# Minibinder designs against Nocardia RNA polymerase subunit beta

The target is DNA-directed RNA polymerase subunit beta from Nocardia, possibly a single domain of it.

Target sequence: MSVDTPSTRCEYYRRVCHLPAHVDPTTGCIRVRAGLVWAVQLPAELAQIVKMDLDRCQHGGGPVISHPRQAQWTFLTRSDIPARIAVRDLPLWRDQVKILRDGADIMLPSPSDRGPFYRAWITPAHSAFRPSGLAVLDSIRVCLTARERTDTNAHTRLYA

Starting binder: NFENVFFLFLKVQKKVGGSSIKKLLKMSEPEILKLLQKMKVSKSDQKKFLYFWKILQIIFMRN

In silico complex, binder last:
Amino acid sequence: MSVDTPSTRCEYYRRVCHLPAHVDPTTGCIRVRAGLVWAVQLPAELAQIVKMDLDRCQHGGGPVISHPRQAQWTFLTRSDIPARIAVRDLPLWRDQVKILRDGADIMLPSPSDRGPFYRAWITPAHSAFRPSGLAVLDSIRVCLTARERTDTNAHTRLYA
Amino acid sequence: NFENVFFLFLKVQKKVGGSSIKKLLKMSEPEILKLLQKMKVSKSDQKKFLYFWKILQIIFMRN
């Protein structure tokens, strides 16, 4: 009979998902210090479109975490985004896209999560698979472009 | 809330009878609206659904 505790959940993340997760003994929160794993965090509205775009691929968009109180989703990714991307990514900054790279904390769902820090899987991690961070960022740019075209088409129809 | 639109898409996909979103994206806008009305989706959520659906059409058909 298995009990779902921060410890047992963290062991599952480490052994099955190959996530270098650690439990904070004070809070029971489960986190990964970004290094071998990175993440891309963005508003839930845009992230839903990004997830649907990435799910067209054979392997899909990988593990995705919801932060309902912050209206944010976090995509777990490989650590493959070039440093220069953060300087050039002005459109991503406008939509509050955040890249969690070396040194950042990536928060994972824990059975002890509470209130404003509640987290849930949108797409659970069941293996070591994670998409390229560049693929996620490319999908974000594609989705932002498509959203802008949709907004422009609506304005054009109103004034045509 | 925004997560409701994602789950609404999954629900509608099931109604259309496909395992992929492609069938849904090939329907006409009147067909989509009729289906959403049959499913008793609110007017507000119908608007949100169509907005996302139009965005996805651009993405999926951009070859």
């Amino acid at each position: 009979m298995s009990v779902d505790t921060p410890s047992t959940r963290c062991e599952y993340y480490r052994r099955v998902c190959h996530l270098p997760a650690h439990v904070d003994p004070t809070t029971g929160c489960i986190r990964v210090r970004a290094g071998l794993v990175w993440a891309v965090q963005l508003p839930a509205e845009l992230a839903q479109i990004v997830k649907m775009d990435l799910d067209r691929c054979q392997h899909g968009g990988g593990p995705v975490i919801s932060h309902p109180r912050q209206a944010q989703w976090t995509f777990l990714t490989r650590s493959d985004i070039p440093a220069r991307i953060a300087v050039r990514d002005l459109p991503l900054w406008r939509d509050q896209v955040k890249i969690l790279r070396d040194g950042a904390d990536i928060m994972l769902p824990s059975p002890s999560d509470r209130g404003p820090f509640y987290r849930a899987w949108i797409t659970p991690a069941h293996s070591a698979f994670r998409p390229s961070g560049l693929a996620v960022l490319d999908s974000i740019r594609v989705c932002l472009t498509a959203r802008e075209r949709t907004d422009t088409n609506a304005h054009t129809r109103l004034y045509a | 809330n925004f997560e409701n639109v994602f789950f609404l898409f999954l629900k509608v996909q099931k109604k259309v009878g496909g395992s992929s979103i492609k069938k849904l994206l090939k329907m006409s806008e009147p067909e989509i609206l009729k289906l959403l009305q049959k499913m008793k989706v609110s007017k507000s959520d119908q608007k949100k659904f169509l907005y996302f659906w139009k965005i996805l059409q651009i993405i999926f058909m951009r070859n």

Every structure and binding outcome described here is a computer prediction, not a measurement.

## F6Y/I58V

In the binder's first helix, Phe6 packs against the target's Gln48, Lys51, Met52, Trp73 and Ile122, and its backbone hydrogen-bonds to Gln48. Ile58, in the fourth helix, lies against the target's Ala146 and Arg149.

Relative to the starting binder, F6Y/I58V is predicted to favor complex formation, and this design becomes the incumbent. Tyr6 keeps the old contacts and adds a hydrogen bond to the target's Asp55, while the smaller Val58 reaches the same partners as before. Adding a hydroxyl without giving up ring packing may help, but neither swap is tested alone.

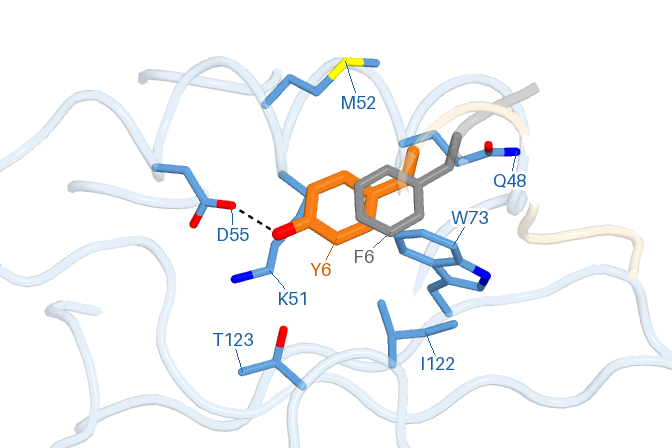
F6Y among the target's Gln48, Lys51, Met52, Asp55, Trp73 and Ile122, with the old side chain gray, the new one orange and target residues blue. Each close-up shows one of several predicted models, with close polar atoms joined by dashes; a bond that most other predictions lack is treated as absent in the text.

## E3K/F9E

Glu3, in the binder's opening loop, hydrogen-bonds to the target's Ser66 and rests on Trp73. Phe9, in the first helix, packs against the target's Met52.

Compared with the incumbent, the binder carrying E3K/F9E shows a large loss of predicted affinity and is dropped. Lys3 only grazes the target's Gln48. Glu9 still meets Met52, but a carboxylate is a poor substitute for a ring beside that greasy side chain. The binder's Tyr6 also loses Met52 and Asp55, and its Phe7 leaves Ile122. Either swap could be responsible.

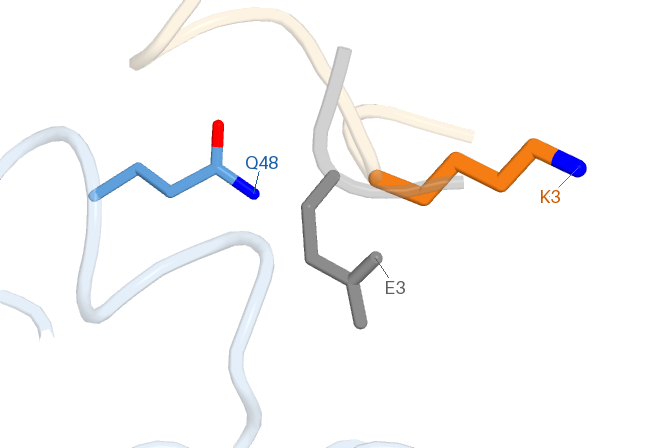
E3K near the target's Gln48, with the old binder overlaid on the new pose.

## Y51R

Tyr51, in the binder's fourth helix, packs on the target's Thr150 and hydrogen-bonds to Asp151.

With Y51R in place, the modelled binder engages the target better than the incumbent does, and the swap is carried forward alongside F6Y/I58V. Arg51 forms salt bridges with the target's Glu45 and Asp151 and lies along Arg147. Pairing a long, positive side chain with these acids probably outweighs the like charge of Arg147. The gain comes even though the binder's Tyr6 loses its hydrogen bond to Asp55.

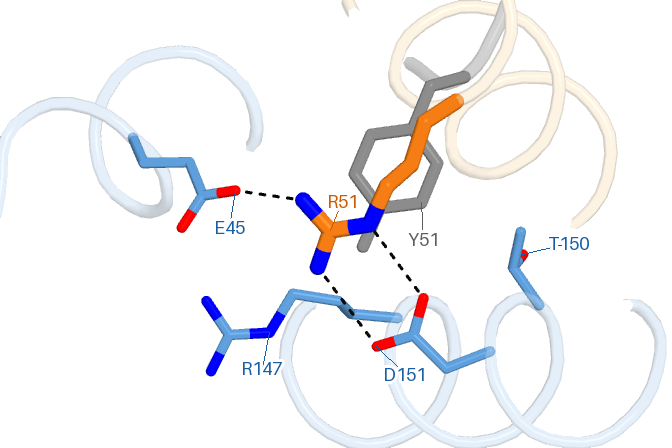
Y51R with the target's Glu45, Arg147, Thr150 and Asp151.

## I55F

Ile55, in the binder's fourth helix, sits among the target's Ile49, Ala146, Arg147 and Thr150.

The sequence containing I55F is predicted to bind far more loosely than the incumbent and is set aside. Phe55 keeps Ile49, Ala146 and Arg147 but loses Thr150. The binder's Arg51 also comes away from Arg147 and loses its salt bridge to Asp151. The ring probably fits this site poorly enough to disturb its neighbor.

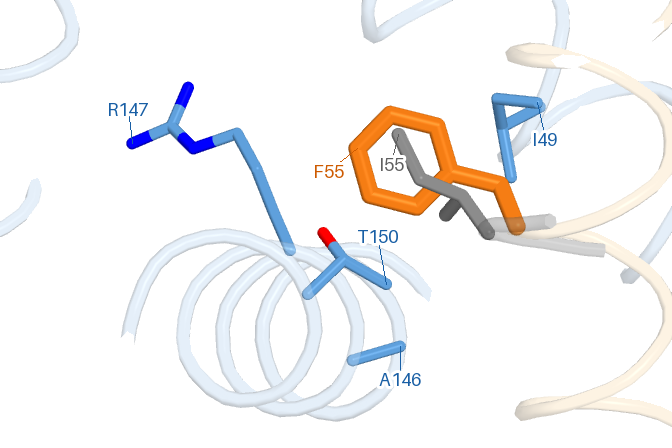
I55F among the target's Ile49, Ala146, Arg147 and Thr150.

## V5L/K54R

Val5, in the binder's first helix, just brushes the target's Gln48. Lys54, in the fourth, sits near the target's Arg157, which is also positive.

Relative to the incumbent, V5L/K54R seems to disfavor complex formation in the model, so it is not kept. Leu5 makes no more of Gln48 than valine does. Arg54 adds packing on the target's Thr150 but remains near Arg157. These contacts do not show which swap is costly.

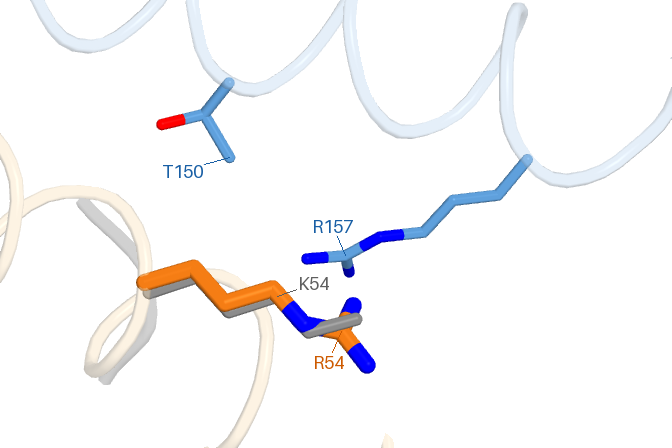
K54R with the target's Thr150 and Arg157.

## V5L/F7D

Here the swap at the binder's Val5, which skims the target's Gln48, is paired with one at Phe7, a first-helix residue that packs on the target's Ile122.

The binder carrying V5L/F7D shows a steep loss of computed affinity against the incumbent and is discarded. Leu5 makes a backbone hydrogen bond to Gln48, but Asp7 finds no lasting partner, and the binder's Phe52 loses the target's Met52. Trading a hydrophobic ring for a short acid plausibly explains why this fares worse than V5L/K54R, though F7D is not tested alone.

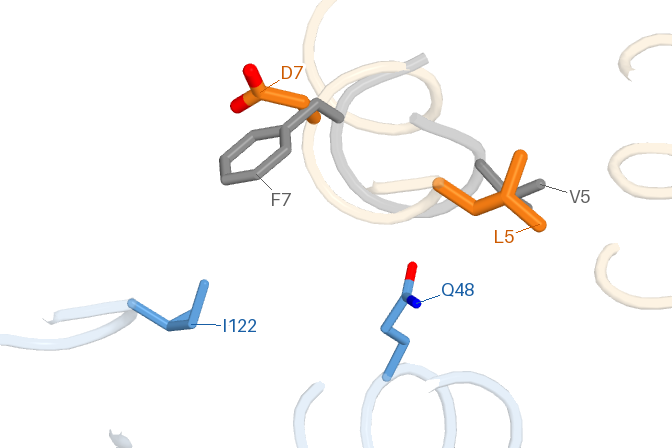
V5L/F7D with the target's Gln48 and Ile122.

## V5L/L56V

The binder's Val5 lightly touches the target's Gln48, and Leu56, in the fourth helix, packs on the target's Met52.

With V5L/L56V in place, the target is predicted to be engaged less well than by the incumbent, which stays. Val56 still reaches Met52 and Leu5 still only skims Gln48. The contacts offer no clear explanation.

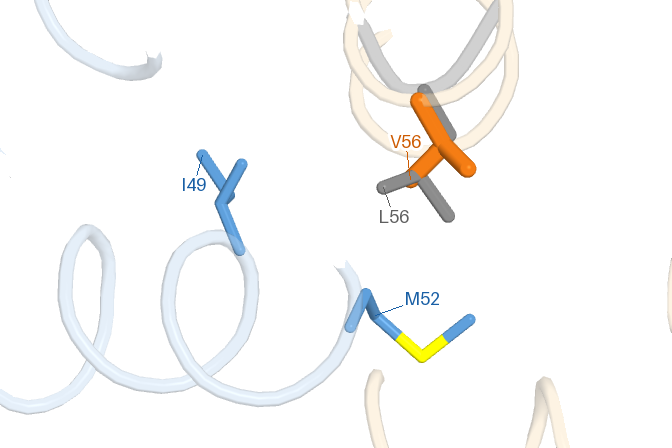
L56V beside the target's Ile49 and Met52.

## V5L

This design changes only the binder's Val5, with its glancing contact to the target's Gln48.

The sequence containing V5L is expected to bind more loosely than the incumbent and is not adopted. Leucine gains no useful contact, and the interface does not reveal why it costs anything. The swap is unfavorable by itself, so it may account for some or all of the losses in the earlier pairs.

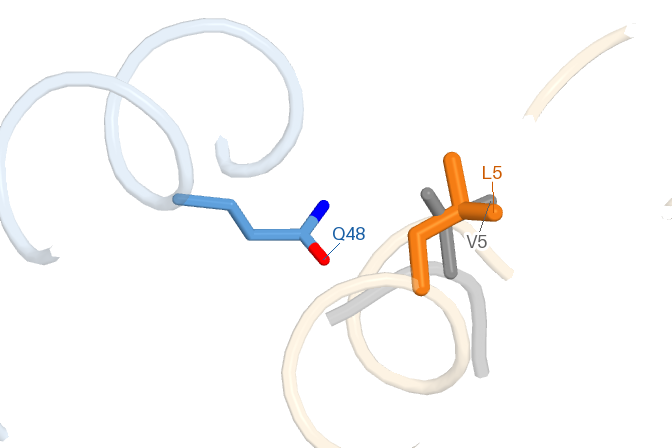
V5L beside the target's Gln48.

## K54R

The binder's Lys54, close to the like charge of the target's Arg157, is now swapped alone.

Relative to the incumbent, K54R seems to leave predicted complex formation about unaffected, and lysine is retained. Arg54 picks up the target's Thr150 but keeps a positive charge beside Arg157. This points to V5L as the likely source of the loss in V5L/K54R.

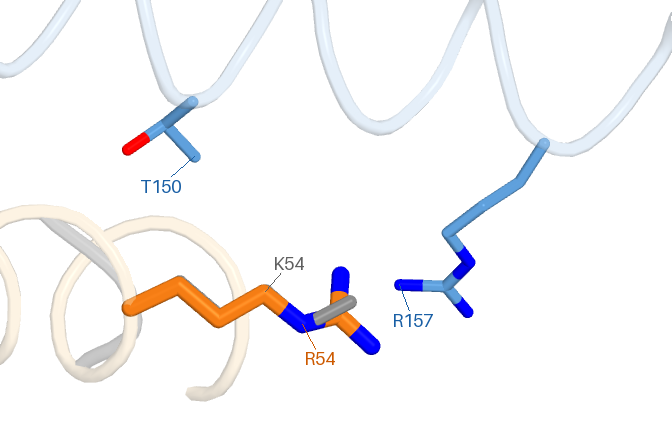
K54R on its own, with the target's Thr150 and Arg157.

## R62N

Arg62, in the loop at the binder's C-terminal end, lies near another positive side chain, the target's Arg149.

Compared with the incumbent, the binder carrying R62N shows essentially no change in predicted affinity, and the swap is not kept. Asn62 has no persistent target contact. Removing the like charge brings no evident benefit, perhaps because repulsion at a mobile chain end is weak to begin with.

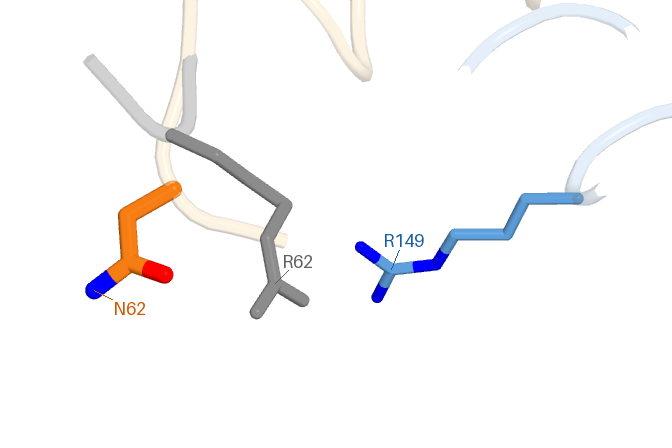
R62N near the target's Arg149.

## I55L

This swap replaces the binder's Ile55, which contacts the target's Ile49, Ala146, Arg147 and Thr150, with its isomer.

With I55L in place, the modelled target is engaged worse than by the incumbent, so isoleucine stays. Leu55 loses Thr150, as phenylalanine does, and the binder's Arg51 no longer packs on Arg147, though its salt bridges survive. Since size and hydrophobicity hardly change, the site appears to prefer the shape of isoleucine, which branches nearer the backbone.

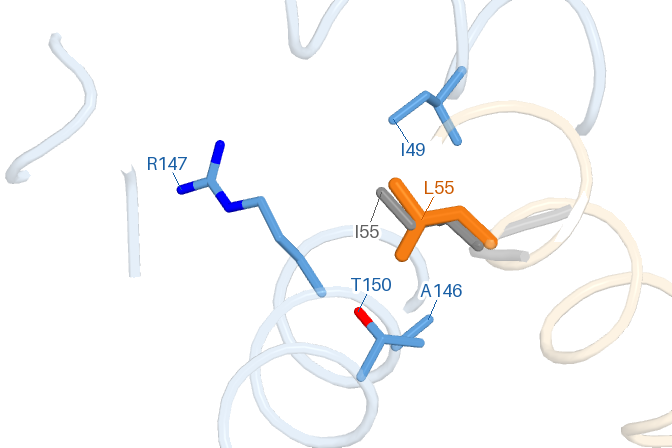
I55L among the target's Ile49, Ala146, Arg147 and Thr150.

## F2Y/E3T

In the binder's opening loop, Phe2 rests on the target's Ala71, while Glu3 hydrogen-bonds to the target's Ser66 and packs on Trp73.

The sequence containing F2Y/E3T is predicted to bind about as tightly as the incumbent and does not replace it. Tyr2 holds no stable contact, and Thr3 merely grazes the target's Gln48. The old loop contacts therefore seem dispensable, which suggests that losing the Ser66 bond is not enough to explain the E3K/F9E result.

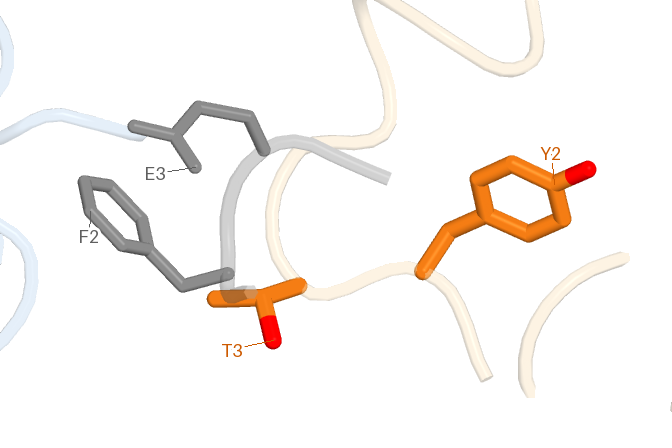
F2Y/E3T with the old binder overlaid on the new pose and no target residue near enough to draw.

## L56I

The binder's Leu56 packs against the target's Met52.

Relative to the incumbent, L56I seems to make little difference to modelled complex formation, and leucine is kept. Ile56 holds on to Met52 and also reaches the target's Ile49. Unlike position 55, this position appears to accept either isomer, and the added contact brings no clear gain.

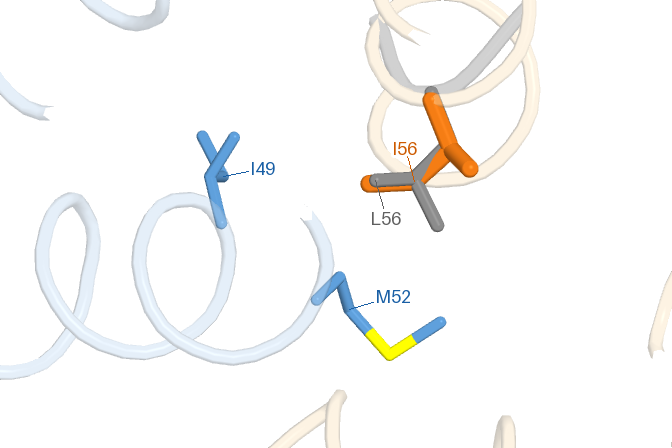
L56I with the target's Ile49 and Met52.

## I55H

The binder's Ile55, nestled against the target's Ile49, Ala146, Arg147 and Thr150, is exchanged for a polar ring.

Compared with the incumbent, the binder carrying I55H shows a loss of predicted affinity and is dropped. His55 hydrogen-bonds to the target backbone at Cys143 and Arg147 but loses Thr150. The binder's Arg51 again gives up Arg147 and its salt bridge to Asp151. The new bonds may explain why histidine costs less than phenylalanine, but they apparently cannot make up for the poorer fit.

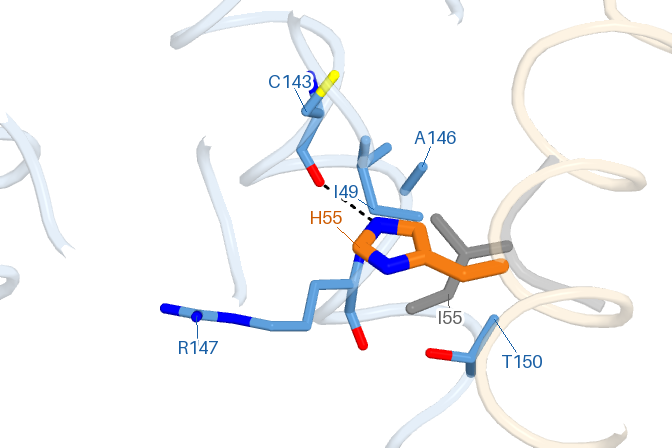
I55H among the target's Ile49, Cys143, Ala146, Arg147 and Thr150.

## E3L/V58W

The binder's Glu3 contacts the target's Ser66 and Trp73, and its Val58 lies against the target's Ala146 and Arg149.

With E3L/V58W in place, the target is expected to be engaged less well than by the incumbent, and neither swap is kept. Leu3 loses the Ser66 bond and only brushes Gln48 and Trp73. Trp58 keeps valine's partners and extends to the target's Thr145. Since F2Y/E3T tolerates the loss of Glu3, the bulky tryptophan is a reasonable suspect, though the pair cannot settle it.

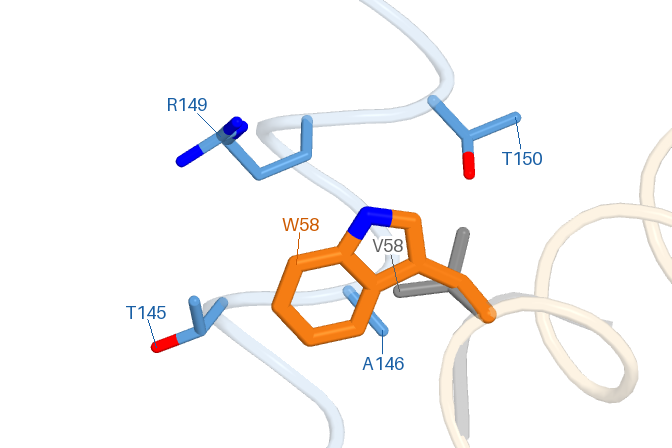
V58W with the target's Thr145, Ala146, Arg149 and Thr150.

## V58L

Here the binder's Val58, packed on the target's Ala146 and Arg149, grows by one carbon.

The sequence containing V58L binds with roughly unchanged tightness in the prediction, so the incumbent stands. Leu58 touches the same target residues. A modest aliphatic side chain seems sufficient here, with no reward for extra length.

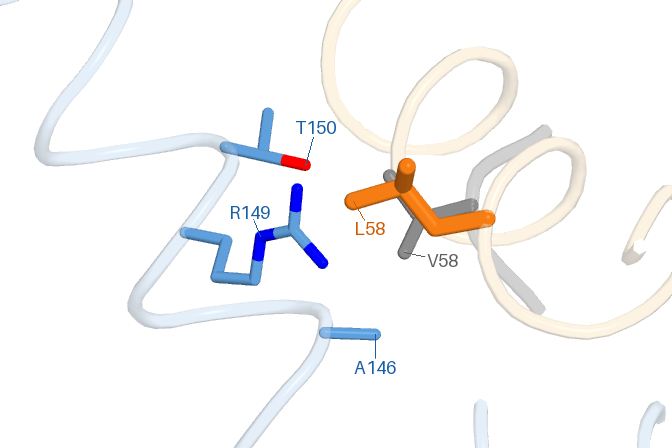
V58L with the target's Ala146, Arg149 and Thr150.

## R62K

The binder's Arg62, near the target's Arg149, is exchanged for another positive residue.

Relative to the incumbent, R62K seems to leave computed complex formation much as it is, and it is not carried forward. Lys62 settles on no target residue. Together with R62N, this suggests that the position contributes little whether charged or neutral.

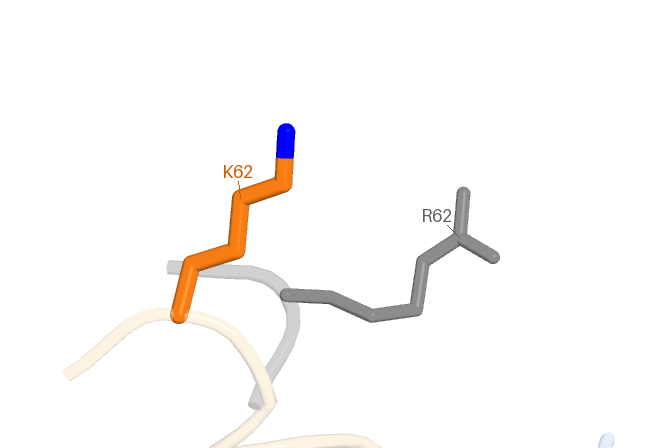
R62K with the old binder overlaid on the new pose and no target residue within drawing range.

## N1W/V58W

Asn1, at the binder's N-terminus, has no regular contact with the target. The binder's Val58 packs on the target's Ala146 and Arg149.

Compared with the incumbent, the binder carrying N1W/V58W shows a loss of modelled affinity and is set aside. Trp1 reaches the target's Pro68, and Trp58 again adds Thr145, so the extra contact does not translate into a gain. Both designs with Trp58 lose ground, hinting that it is too bulky, but it is never tested alone.

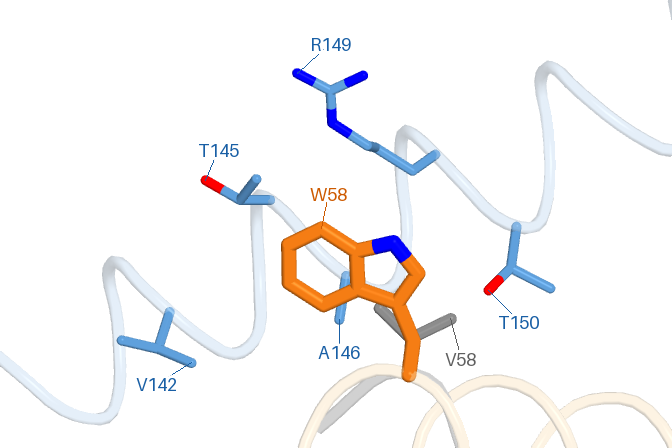
V58W with the target's Val142, Thr145, Ala146, Arg149 and Thr150.

## V5L/R62K

The binder's Val5 makes faint contact with the target's Gln48, and its Arg62 sits near the target's Arg149.

With V5L/R62K in place, the target is predicted to be engaged worse than by the incumbent, which remains. Leu5 still only grazes Gln48, and Lys62 here stays near Arg149. Because R62K alone is neutral and V5L alone is unfavorable, leucine is the likely cause.

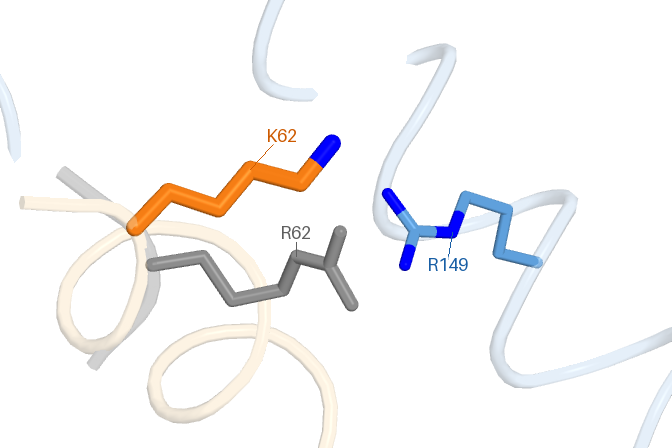
R62K near the target's Arg149.

## The best design

The best design carries F6Y/Y51R/I58V. It is predicted to bind far better than the starting binder, and its interface is modelled with confidence.

Final binder: NFENVYFLFLKVQKKVGGSSIKKLLKMSEPEILKLLQKMKVSKSDQKKFLRFWKILQVIFMRN

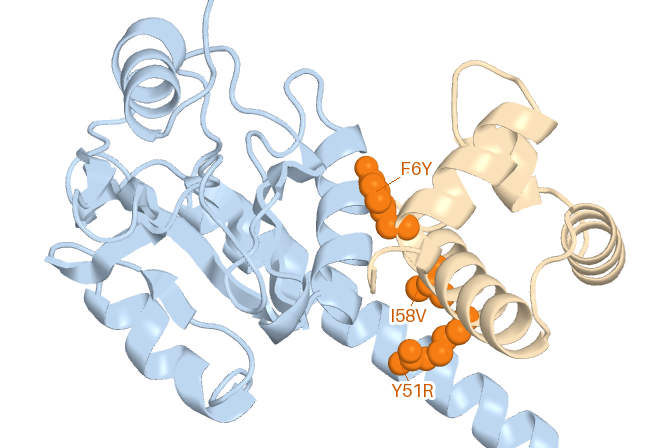
The whole final complex, with the target pale blue, the binder pale orange and the side chains that differ from the start as orange spheres.

## What this target wants from a binder

The predictions favor hydrophobic packing around the target's Met52, supplied by the binder's first and fourth helices. An aromatic ring at binder position 6 covers the target's Gln48, Lys51, Met52 and Trp73, with Phe7 on Ile122 and Phe9 on Met52. Designs that include an acid at position 7 or 9 fare much worse, although each carries another swap. The binder's Phe52, Ile59 and Phe60 extend the packing but are never varied.

The clearest predicted preferences lie in the fourth helix. Binder position 51 favors arginine over tyrosine, bridging the target's Glu45 and Asp151. Position 55 favors isoleucine, the only residue tried there that reaches the target's Thr150 and leaves Arg51 packed on Arg147. Position 56 accepts leucine or isoleucine, and position 58 valine or leucine.

The models argue against rings or leucine at binder position 55, leucine at position 5 and, less certainly, tryptophan at position 58. The swaps tried at positions 2, 54 and 62 offer no predicted gain, and an added contact is no guarantee of one.